Editing an antibody Fv against a Frankia recombinase-domain protein

The binder covers a surface of helices, a strand and nearby loops, where acidic side chains and a pair of arginines lie among hydrophobic patches. This surface belongs to a resolvase/invertase-type recombinase catalytic domain-containing protein from Frankia.

Target sequence: MTTARSAAFGYIAVQHADEAEIEQFHDELMAYAKDHTLAIVEIYVDRRIIPGSLLRPGLDILISSLKEYDSARVLVPTADHLSPADSVRTAILAHLTALRAVVVVTA

Starting antibody Fv: VH: QVQLQESGPGLVKPSETLSLTCTVSGGRVRSSIWSWIRQPPGKGLEWIGYIYGSGKTIYNPSLRSRVTISVDTSKNQFSLKLSSVTAADTAVYYCARLGLMYVVSYYDKPIWGQGTMVTVSS VL: DIQMTQSPSSLSASVGDRVTITCQASQDISDYLNWYQQKPGKAPKLLIYDATNLETGVPSRFSGSGSGTDFTFTISSLQPEDIATYYCQQNYDTPLTFGLGTKVDIK

Predicted starting complex, target first:
């Protein structure tokens, strides 16, 4: 049995579909996970986030996946990836905390 | 490595319900977006709809009134029901990991099952 | 719905020829376009994802280019095993839609 690493998910959200930017964010999350002995389960990406919309299918899938874990980390490049709006971000953080997830800002 | 396997009856009578199941192995049905696609003999591909592992569905408007897609996380499966079938519904049916690019996991590339032929005939 | 117009509907070429297939989207789909190869009795096989990225294990004679509305798939040197029907497919918006296919034969 290998030494257990803590499970982690990555989440990236962008308004403009720039694949080079997404790749840079991906690499930052992977580097953080490597430096902190985290096992990345998946990294989910929401592209073309529409201002004012609550539709975040990638985050929804991530939340669904979290239900299969007792505890996991959710890595984001900056808190704005969860939402640039303070009230929405706070609600998302509360939901993740209720699922026993620990949100980590890697930047 | 994720693998998909379709199963279900190959012959369905007109006016009855076509019912297919896709078994996911090497991954978890809860963790992605899963599609059904069909191809009538000698014709092109038609997307039927997809389901998030959480149970939320999006259907092709052309079929929406007759289609139900569901997920069973305990069996790691997702399913298609197409009601009131006619001969026009005769096709090879594929299950696939396939969804909108902007909602896909960074590592999720399209993956297709082998397909199963369903014939609608008396 | 996003219409995918694929040309030509069929072609015949000699072994070693360069083959070009085009796909045009009815609206800007960024680079969210996949190319598939389908042989009789088989499922579509992914060759190229996100317009330009070669899938693992796919020979380097296959390539894709384009963004926005105009996309090109190229076989640099046609081989006998490349006899198949080729499809483009967009995953920019629902319903997910496919081109009508290009049947490629050897002279």
């Amino acid at each position: 049995m290998t030494t257990a690493r803590s499970a982690a998910f990555g989440y990236i959200a962008v308004q403009h579909a720039d694949e080079a930017e997404i790749e840079q964010f991906h690499d930052e999350l992977m580097a953080y996970a490597k430096d902190h002995t985290l096992a990345i389960v998946e990294i989910y990406v929401d592209r073309r986030i529409i201002p004012g919309s609550l539709l975040r299918p990638g985050l929804d899938i991530l939340i669904s996946s979290l239900k299969e874990y007792d505890s996991a980390r959710v890595l984001v490049p900056t808190a704005d990836h969860l939402s640039p709006a303070d009230s929405v971000r706070t609600a998302i953080l509360a939901h993740l905390t209720a699922l026993r997830a620990v949100v980590v800002v890697t930047a | 490595q994720v693998q998909l396997q379709e199963s279900g009856p190959g012959l369905v009578k007109p006016s009855e319900t076509l019912s297919l199941t896709c078994t996911v192995s090497g991954g978890r049905v809860r963790s992605s977006i899963w599609s059904w696609i069909r191809q009538p003999p000698g014709k092109g591909l038609e997307w039927i709809g997809y389901i998030y592992g959480s149970g939320k569905t999006i259907y092709n408007p052309s079929l929406r009134s007759r289609v139900t897609i569901s997920v069973d996380t305990s069996k790691n499966q997702f399913s298609l029901k197409l009601s009131s079938v006619t001969a026009a519904d005769t096709a090879v049916y594929y299950c696939a990991r396939l969804g909108l690019m902007y909602v896909v996991s960074y590592y999720d590339k399209p993956i297709w099952g082998q397909g199963t032929m369903v014939t609608v005939s008396s | 719905d996003i219409q995918m117009t694929q040309s030509p509907s069929s072609l015949s070429a000699s072994v070693g020829d360069r083959v070009t297939i085009t796909c045009q989207a009815s609206q800007d789909i960024s680079d969210y376009l996949n190319w598939y190869q389908q042989k009789p009795g088989k499922a579509p096989k992914l060759l190229i994802y996100d317009a330009t990225n070669l899938e693992t294990g796919v020979p380097s004679r296959f390539s894709g280019s384009g963004s926005g509305t105009d996309f090109t798939f190229t076989i640099s040197s046609l081989q006998p095993e490349d006899i198949a029907t080729y499809y483009c497919q967009q995953n920019y918006d629902t319903p997910l839609t496919f081109g009508l296919g290009t049947k490629v034969d050897i002279k």

Binder residues carry the prefix VH or VL, and numbering is sequential along each chain. All structures and binding effects here are computed, and only experiments could confirm them. Each trial edits the baseline, meaning the best design so far.

Trial 1. Is VH V103T a gain, a loss or no change? Result: A predicted gain. In CDR-H3, valine only grazes target V45, whereas threonine makes a backbone hydrogen bond to target R47. VL N91 also gains a backbone hydrogen bond to target R48, while VH I33 and VH Y102 lose their packing on target I61 and R47, respectively. Because the new bonds use backbone atoms, the polar side chain may act by resettling the loop. This variant becomes the baseline.

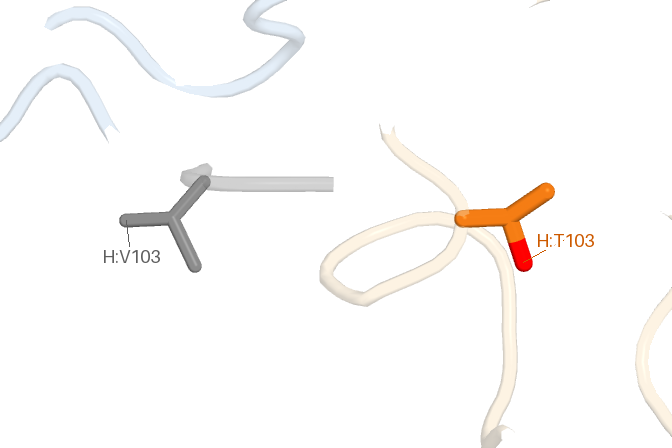
VH V103T, with the old binder laid onto the new pose; close-ups show old side chains in gray, new ones in orange and target residues in blue, though none is near enough here. These views use one predicted model apiece and draw its polar contacts as dashes; only those that persist from model to model count as bonds in the text.

Trial 2. Does the VH S31I variant show enhanced affinity over the baseline? Result: No, predicted affinity is greatly diminished. This CDR-H1 serine lightly touches target E42, Y44 and I61. With isoleucine, the binder cannot be placed reliably, so crowding by the branched, nonpolar side chain is only a possible explanation. The edit is dropped.

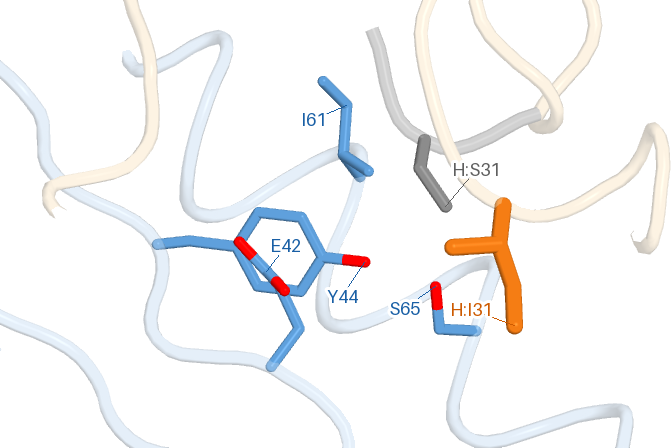
VH S31I with target E42, Y44, I61 and S65.

Trial 3. What does VH I33P do to the strength of the complex? Result: It weakens the modelled complex severely. Isoleucine in CDR-H1 rests against target P57, and the proline variant has no dependable binding arrangement. Proline restricts the backbone and removes an amide hydrogen, which may distort the loop. Isoleucine stays.

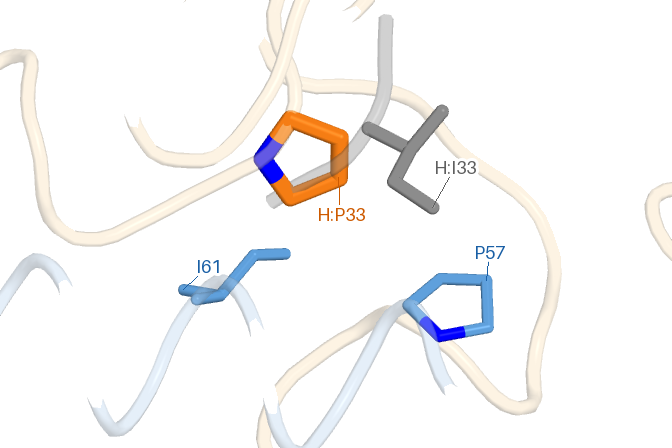
VH I33P with target P57 and I61.

Trial 4. Does VL Y32R compromise recognition of the target? Result: Yes, predicted recognition is badly compromised. The CDR-L1 tyrosine lies against target R48 in the baseline, but the variant's placement is uncertain. An aromatic ring is a good partner for arginine, whereas a second arginine may repel it. The baseline stands.

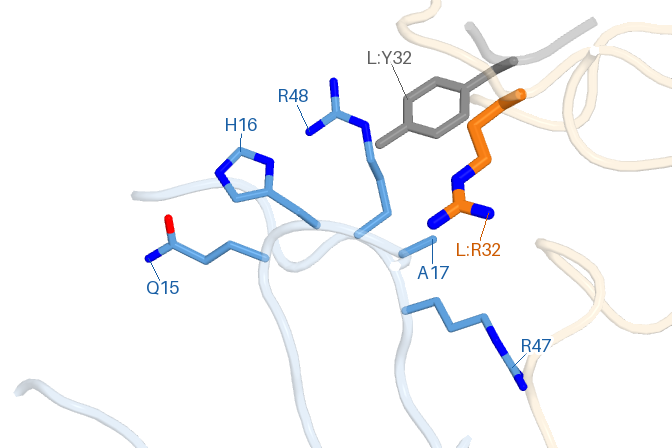
VL Y32R with target Q15, H16, A17, R47 and R48.

Trial 5. Is VH R30S a neutral change as far as binding goes? Result: No, it is predicted to be detrimental. The CDR-H1 arginine lies along target E68 and forms a salt bridge with it, while serine offers only a hydrogen bond. A salt bridge between VL D50 and target R48 also disappears. Losing these charge pairs probably explains the decline, and the baseline is unchanged.

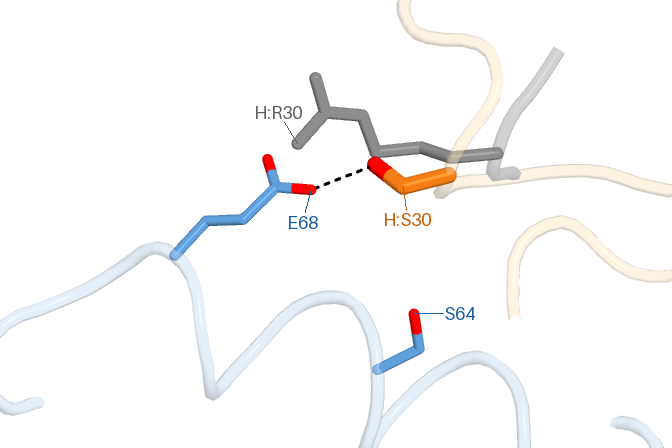
VH R30S with target S64 and E68.

Trial 6. Would you expect VH L100H to destabilise the complex? Result: No, predicted stability stays about the same. The CDR-H3 leucine packs against target R47, while histidine merely brushes target E19 and R47. This suggests that the leucine's packing contributes little. The edit is not carried forward.

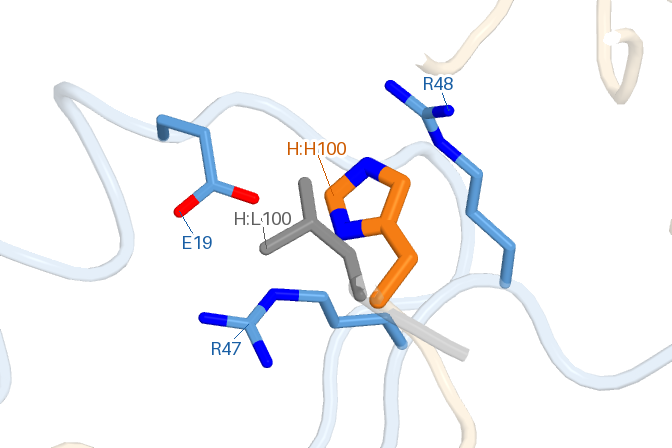
VH L100H with target E19, R47 and R48.

Trial 7. Gain, loss or no change from VL Y32K? Result: A large predicted loss. Lysine removes the ring that sits against target R48, and no trustworthy pose emerges. Both positive replacements fare poorly, which fits charge repulsion, a need for aromatic packing, or both. Tyrosine stays.

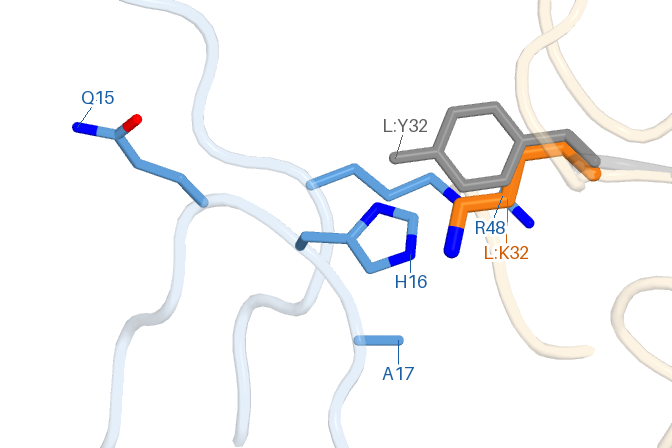
VL Y32K laid onto the earlier design's pose, with target Q15, H16, A17 and R48.

Trial 8. Does the variant with VH R30S and VH G55E show enhanced affinity over the baseline? Result: Yes, predicted affinity is enhanced. At VH position 30, a hydrogen bond again replaces the salt bridge and packing with target E68. At VH position 55, in CDR-H2, neither glycine nor glutamate touches the target consistently. Elsewhere, VH S31 gains a backbone hydrogen bond to target Y44, VH S54 bonds to target S64, and VH S105 packs against target Y44. VL D50 and VL N91 lose their links to target R48. Since VH R30S alone is unfavorable on the same baseline, VH G55E appears to make the difference in this pairing, perhaps by shifting the loops. Both edits enter the baseline.

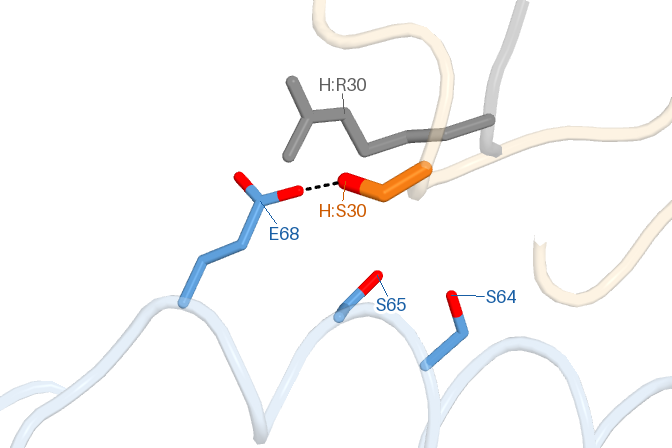
VH R30S with target S64, S65 and E68.

Trial 9. What do VH S105D and VH Y107R together do to the strength of the complex? Result: They weaken the modelled complex sharply. In CDR-H3, VH S105 hydrogen bonds to target E42 and nestles against it and target Y44, while VH Y107 packs against and bonds to target H26. The variant cannot be positioned with confidence. Aspartate beside target E42 may be repelled, but this trial alone cannot separate the edits. The pair is dropped.

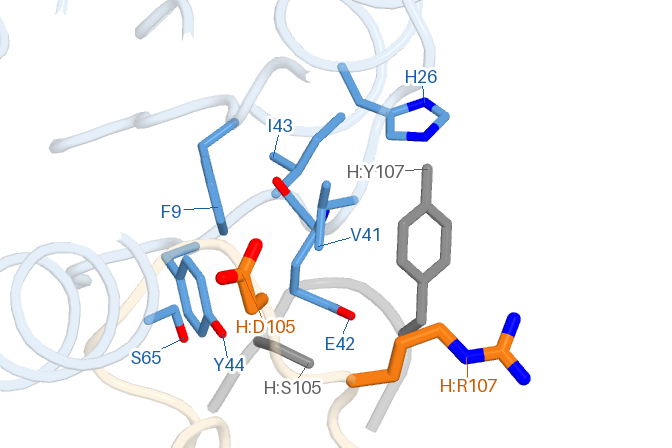
VH S105D and VH Y107R laid onto the earlier design's pose, with target residues including H26, E42 and Y44.

Trial 10. Do VH G53Y and VH K56R compromise recognition of the target? Result: Yes, predicted recognition suffers greatly. In CDR-H2, tyrosine packs against target D60 and S64, which glycine only skims. Arginine keeps the lysine's salt bridge to target D60 but not its packing. VH Y52 also loses its packing on target D60, and VH S54 its bond to target S64. Added bulk may displace these neighbours, though neither edit can be blamed individually. Neither is kept.

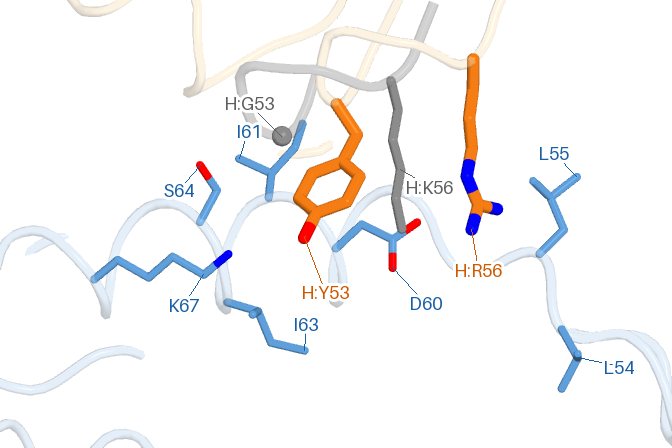
VH G53Y and VH K56R with target residues including D60, I61 and S64.

Trial 11. Is VH Y52I neutral for binding? Result: No, it is predicted to be highly detrimental. The CDR-H2 tyrosine spans target P57, D60 and I61, of which isoleucine reaches only the last. Hydrogen bonds from VH S31, VH S54 and VL Y92 are lost, although VH V104 picks up packing on target P57. The broad ring probably helps seat the binder on this helix, and it is retained.

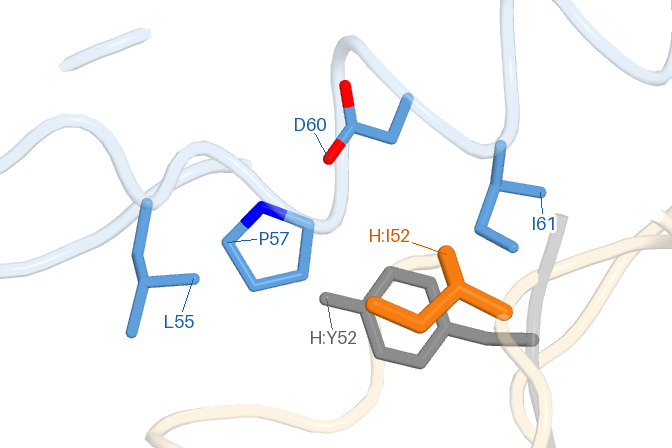
VH Y52I with target L55, P57, D60 and I61.

Trial 12. Would you expect VH S105Y to destabilise the complex? Result: Yes, strong destabilisation is predicted. Serine fits against target E42 and Y44, hydrogen bonding to the glutamate, whereas tyrosine leaves the binding geometry unresolved. The site may suit a small, uncharged side chain in this baseline, which would also fit the aspartate-containing variant. Serine stays.

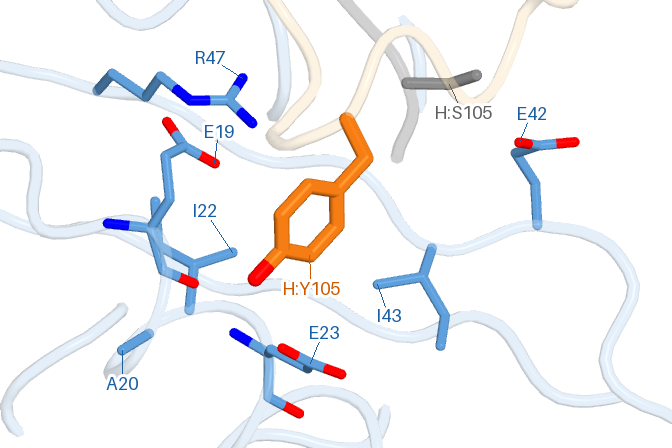
VH S105Y laid onto the earlier design's pose, with target residues including I22, E42, I43 and R47.

Trial 13. Gain, loss or no change from VH R28S? Result: A predicted loss. This CDR-H1 arginine forms a salt bridge with target E68, and serine makes no lasting contact. Length and positive charge both seem useful for reaching that glutamate. The baseline keeps arginine.

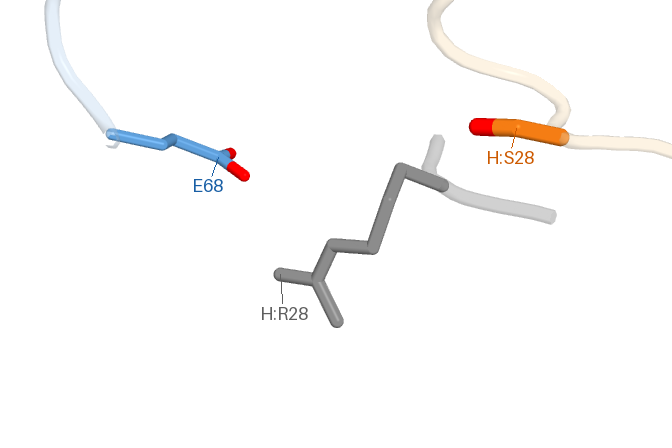
VH R28S with target E68.

Trial 14. Does the VH Y107R variant show enhanced affinity over the baseline? Result: Yes, predicted affinity is greatly enhanced. Tyrosine's contacts with target H26 give way to a salt bridge with target E42. Nearby, VH M101 gains a backbone hydrogen bond to target R47, and VH Y102 packs against target Y44 and pairs backbone to backbone with target V45. VH S105 loses its bond to target E42 and its packing on target Y44, and VH Y106 leaves target I22. The new charge pair plausibly realigns CDR-H3 along the strand. This also points to VH S105D as the harmful partner in trial 9. VH Y107R joins the baseline.

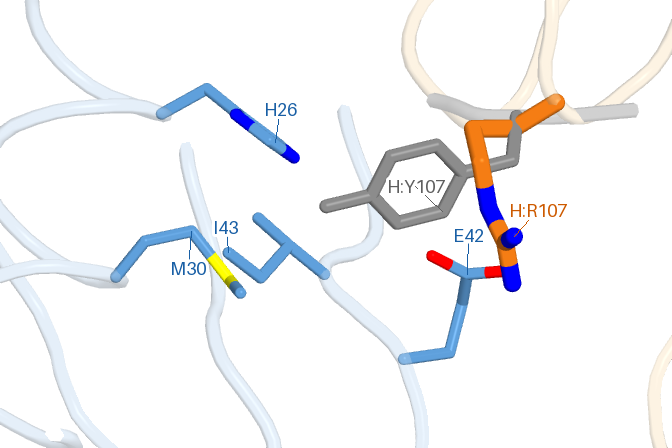
VH Y107R with target H26, M30, E42 and I43.

Trial 15. What does VH V104T do to the strength of the complex? Result: It weakens the modelled complex. Both side chains sit against target H26, but the neighbouring VH T103 loses its hydrogen bonds to target E42 and the backbone of target I43. Threonine resembles valine in shape, so its polarity may be what unsettles CDR-H3. Valine stays.

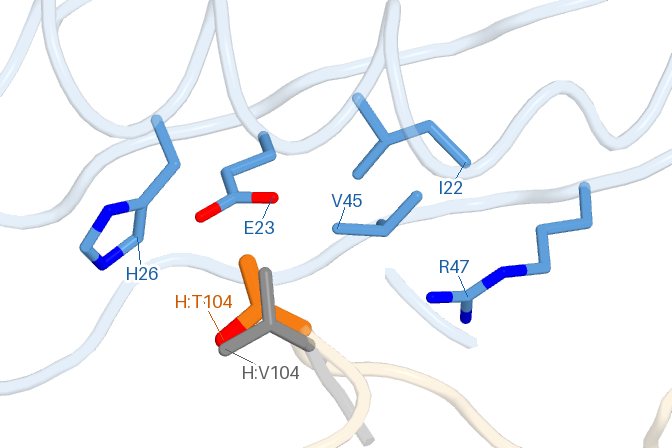
VH V104T with target I22, E23, H26, V45 and R47.

Trial 16. Does VH Y52H compromise recognition of the target? Result: Yes, predicted recognition is severely compromised. Histidine still covers target P57, D60 and I61 and adds a hydrogen bond to the aspartate, while VL Y32 gains one to target R47. However, VH S31 loses its bond to target Y44, and VH T103 its bonds to target E42 and I43. As with isoleucine, a smaller residue here may alter the binder's seating at the expense of bonds elsewhere. The edit is dropped.

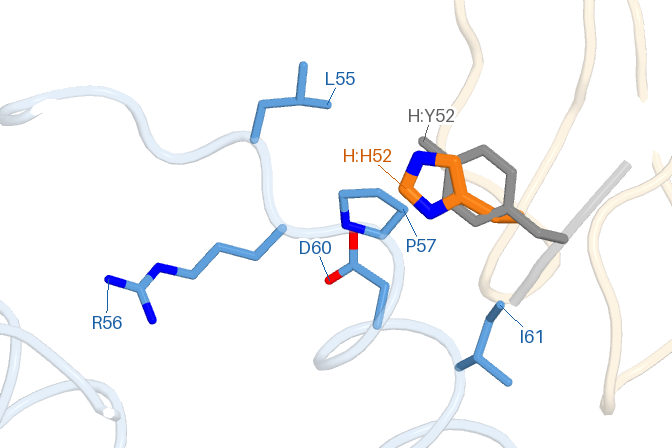
VH Y52H with target L55, R56, P57, D60 and I61.

The best design overall carries R30S, G55E, V103T and Y107R, all in VH. It is predicted to bind far better than the starting design, and its interface is modelled with confidence.

Final sequence: VH: QVQLQESGPGLVKPSETLSLTCTVSGGRVSSSIWSWIRQPPGKGLEWIGYIYGSEKTIYNPSLRSRVTISVDTSKNQFSLKLSSVTAADTAVYYCARLGLMYTVSYRDKPIWGQGTMVTVSS VL: DIQMTQSPSSLSASVGDRVTITCQASQDISDYLNWYQQKPGKAPKLLIYDATNLETGVPSRFSGSGSGTDFTFTISSLQPEDIATYYCQQNYDTPLTFGLGTKVDIK

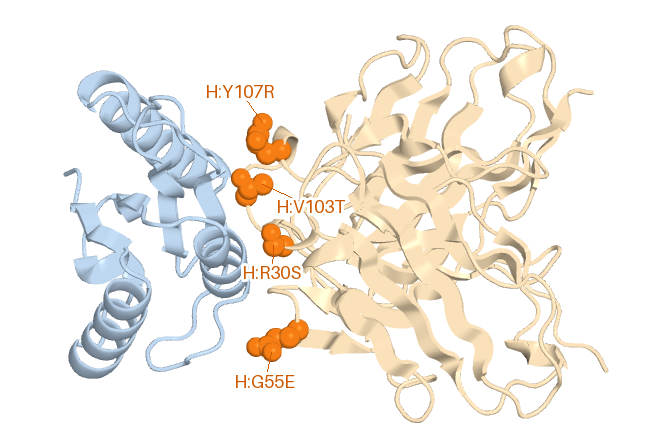
The whole final complex, with the target pale blue, the binder pale orange and side chains that differ from the start as orange spheres.

What does this target want from a binder? Along its strand, the predictions favor a positive residue at VH 107 facing target E42, with CDR-H3 hydrogen bonding through VH M101, Y102 and T103. Polar threonine is preferred at VH 103, but nonpolar valine at VH 104, against target H26.

On the helix bearing target P57 to E68, they favor tyrosine at VH 52, isoleucine over proline at VH 33, and arginine at VH 28 to pair with target E68, while VH K56 pairs with target D60. Serine at VH 30 is favored only alongside glutamate at VH 55, whose benefit appears indirect. In the light chain, aromatic VL Y32 ends up against target A17 and E19, and VL Y92 against target R48.

The predictions discourage positive charge at VL 32, isoleucine at VH 31, bulk or negative charge at VH 105, smaller replacements at VH 52, and enlarging VH 53 and 56 together. An extra local contact may be worth little if it costs hydrogen bonds elsewhere in the interface.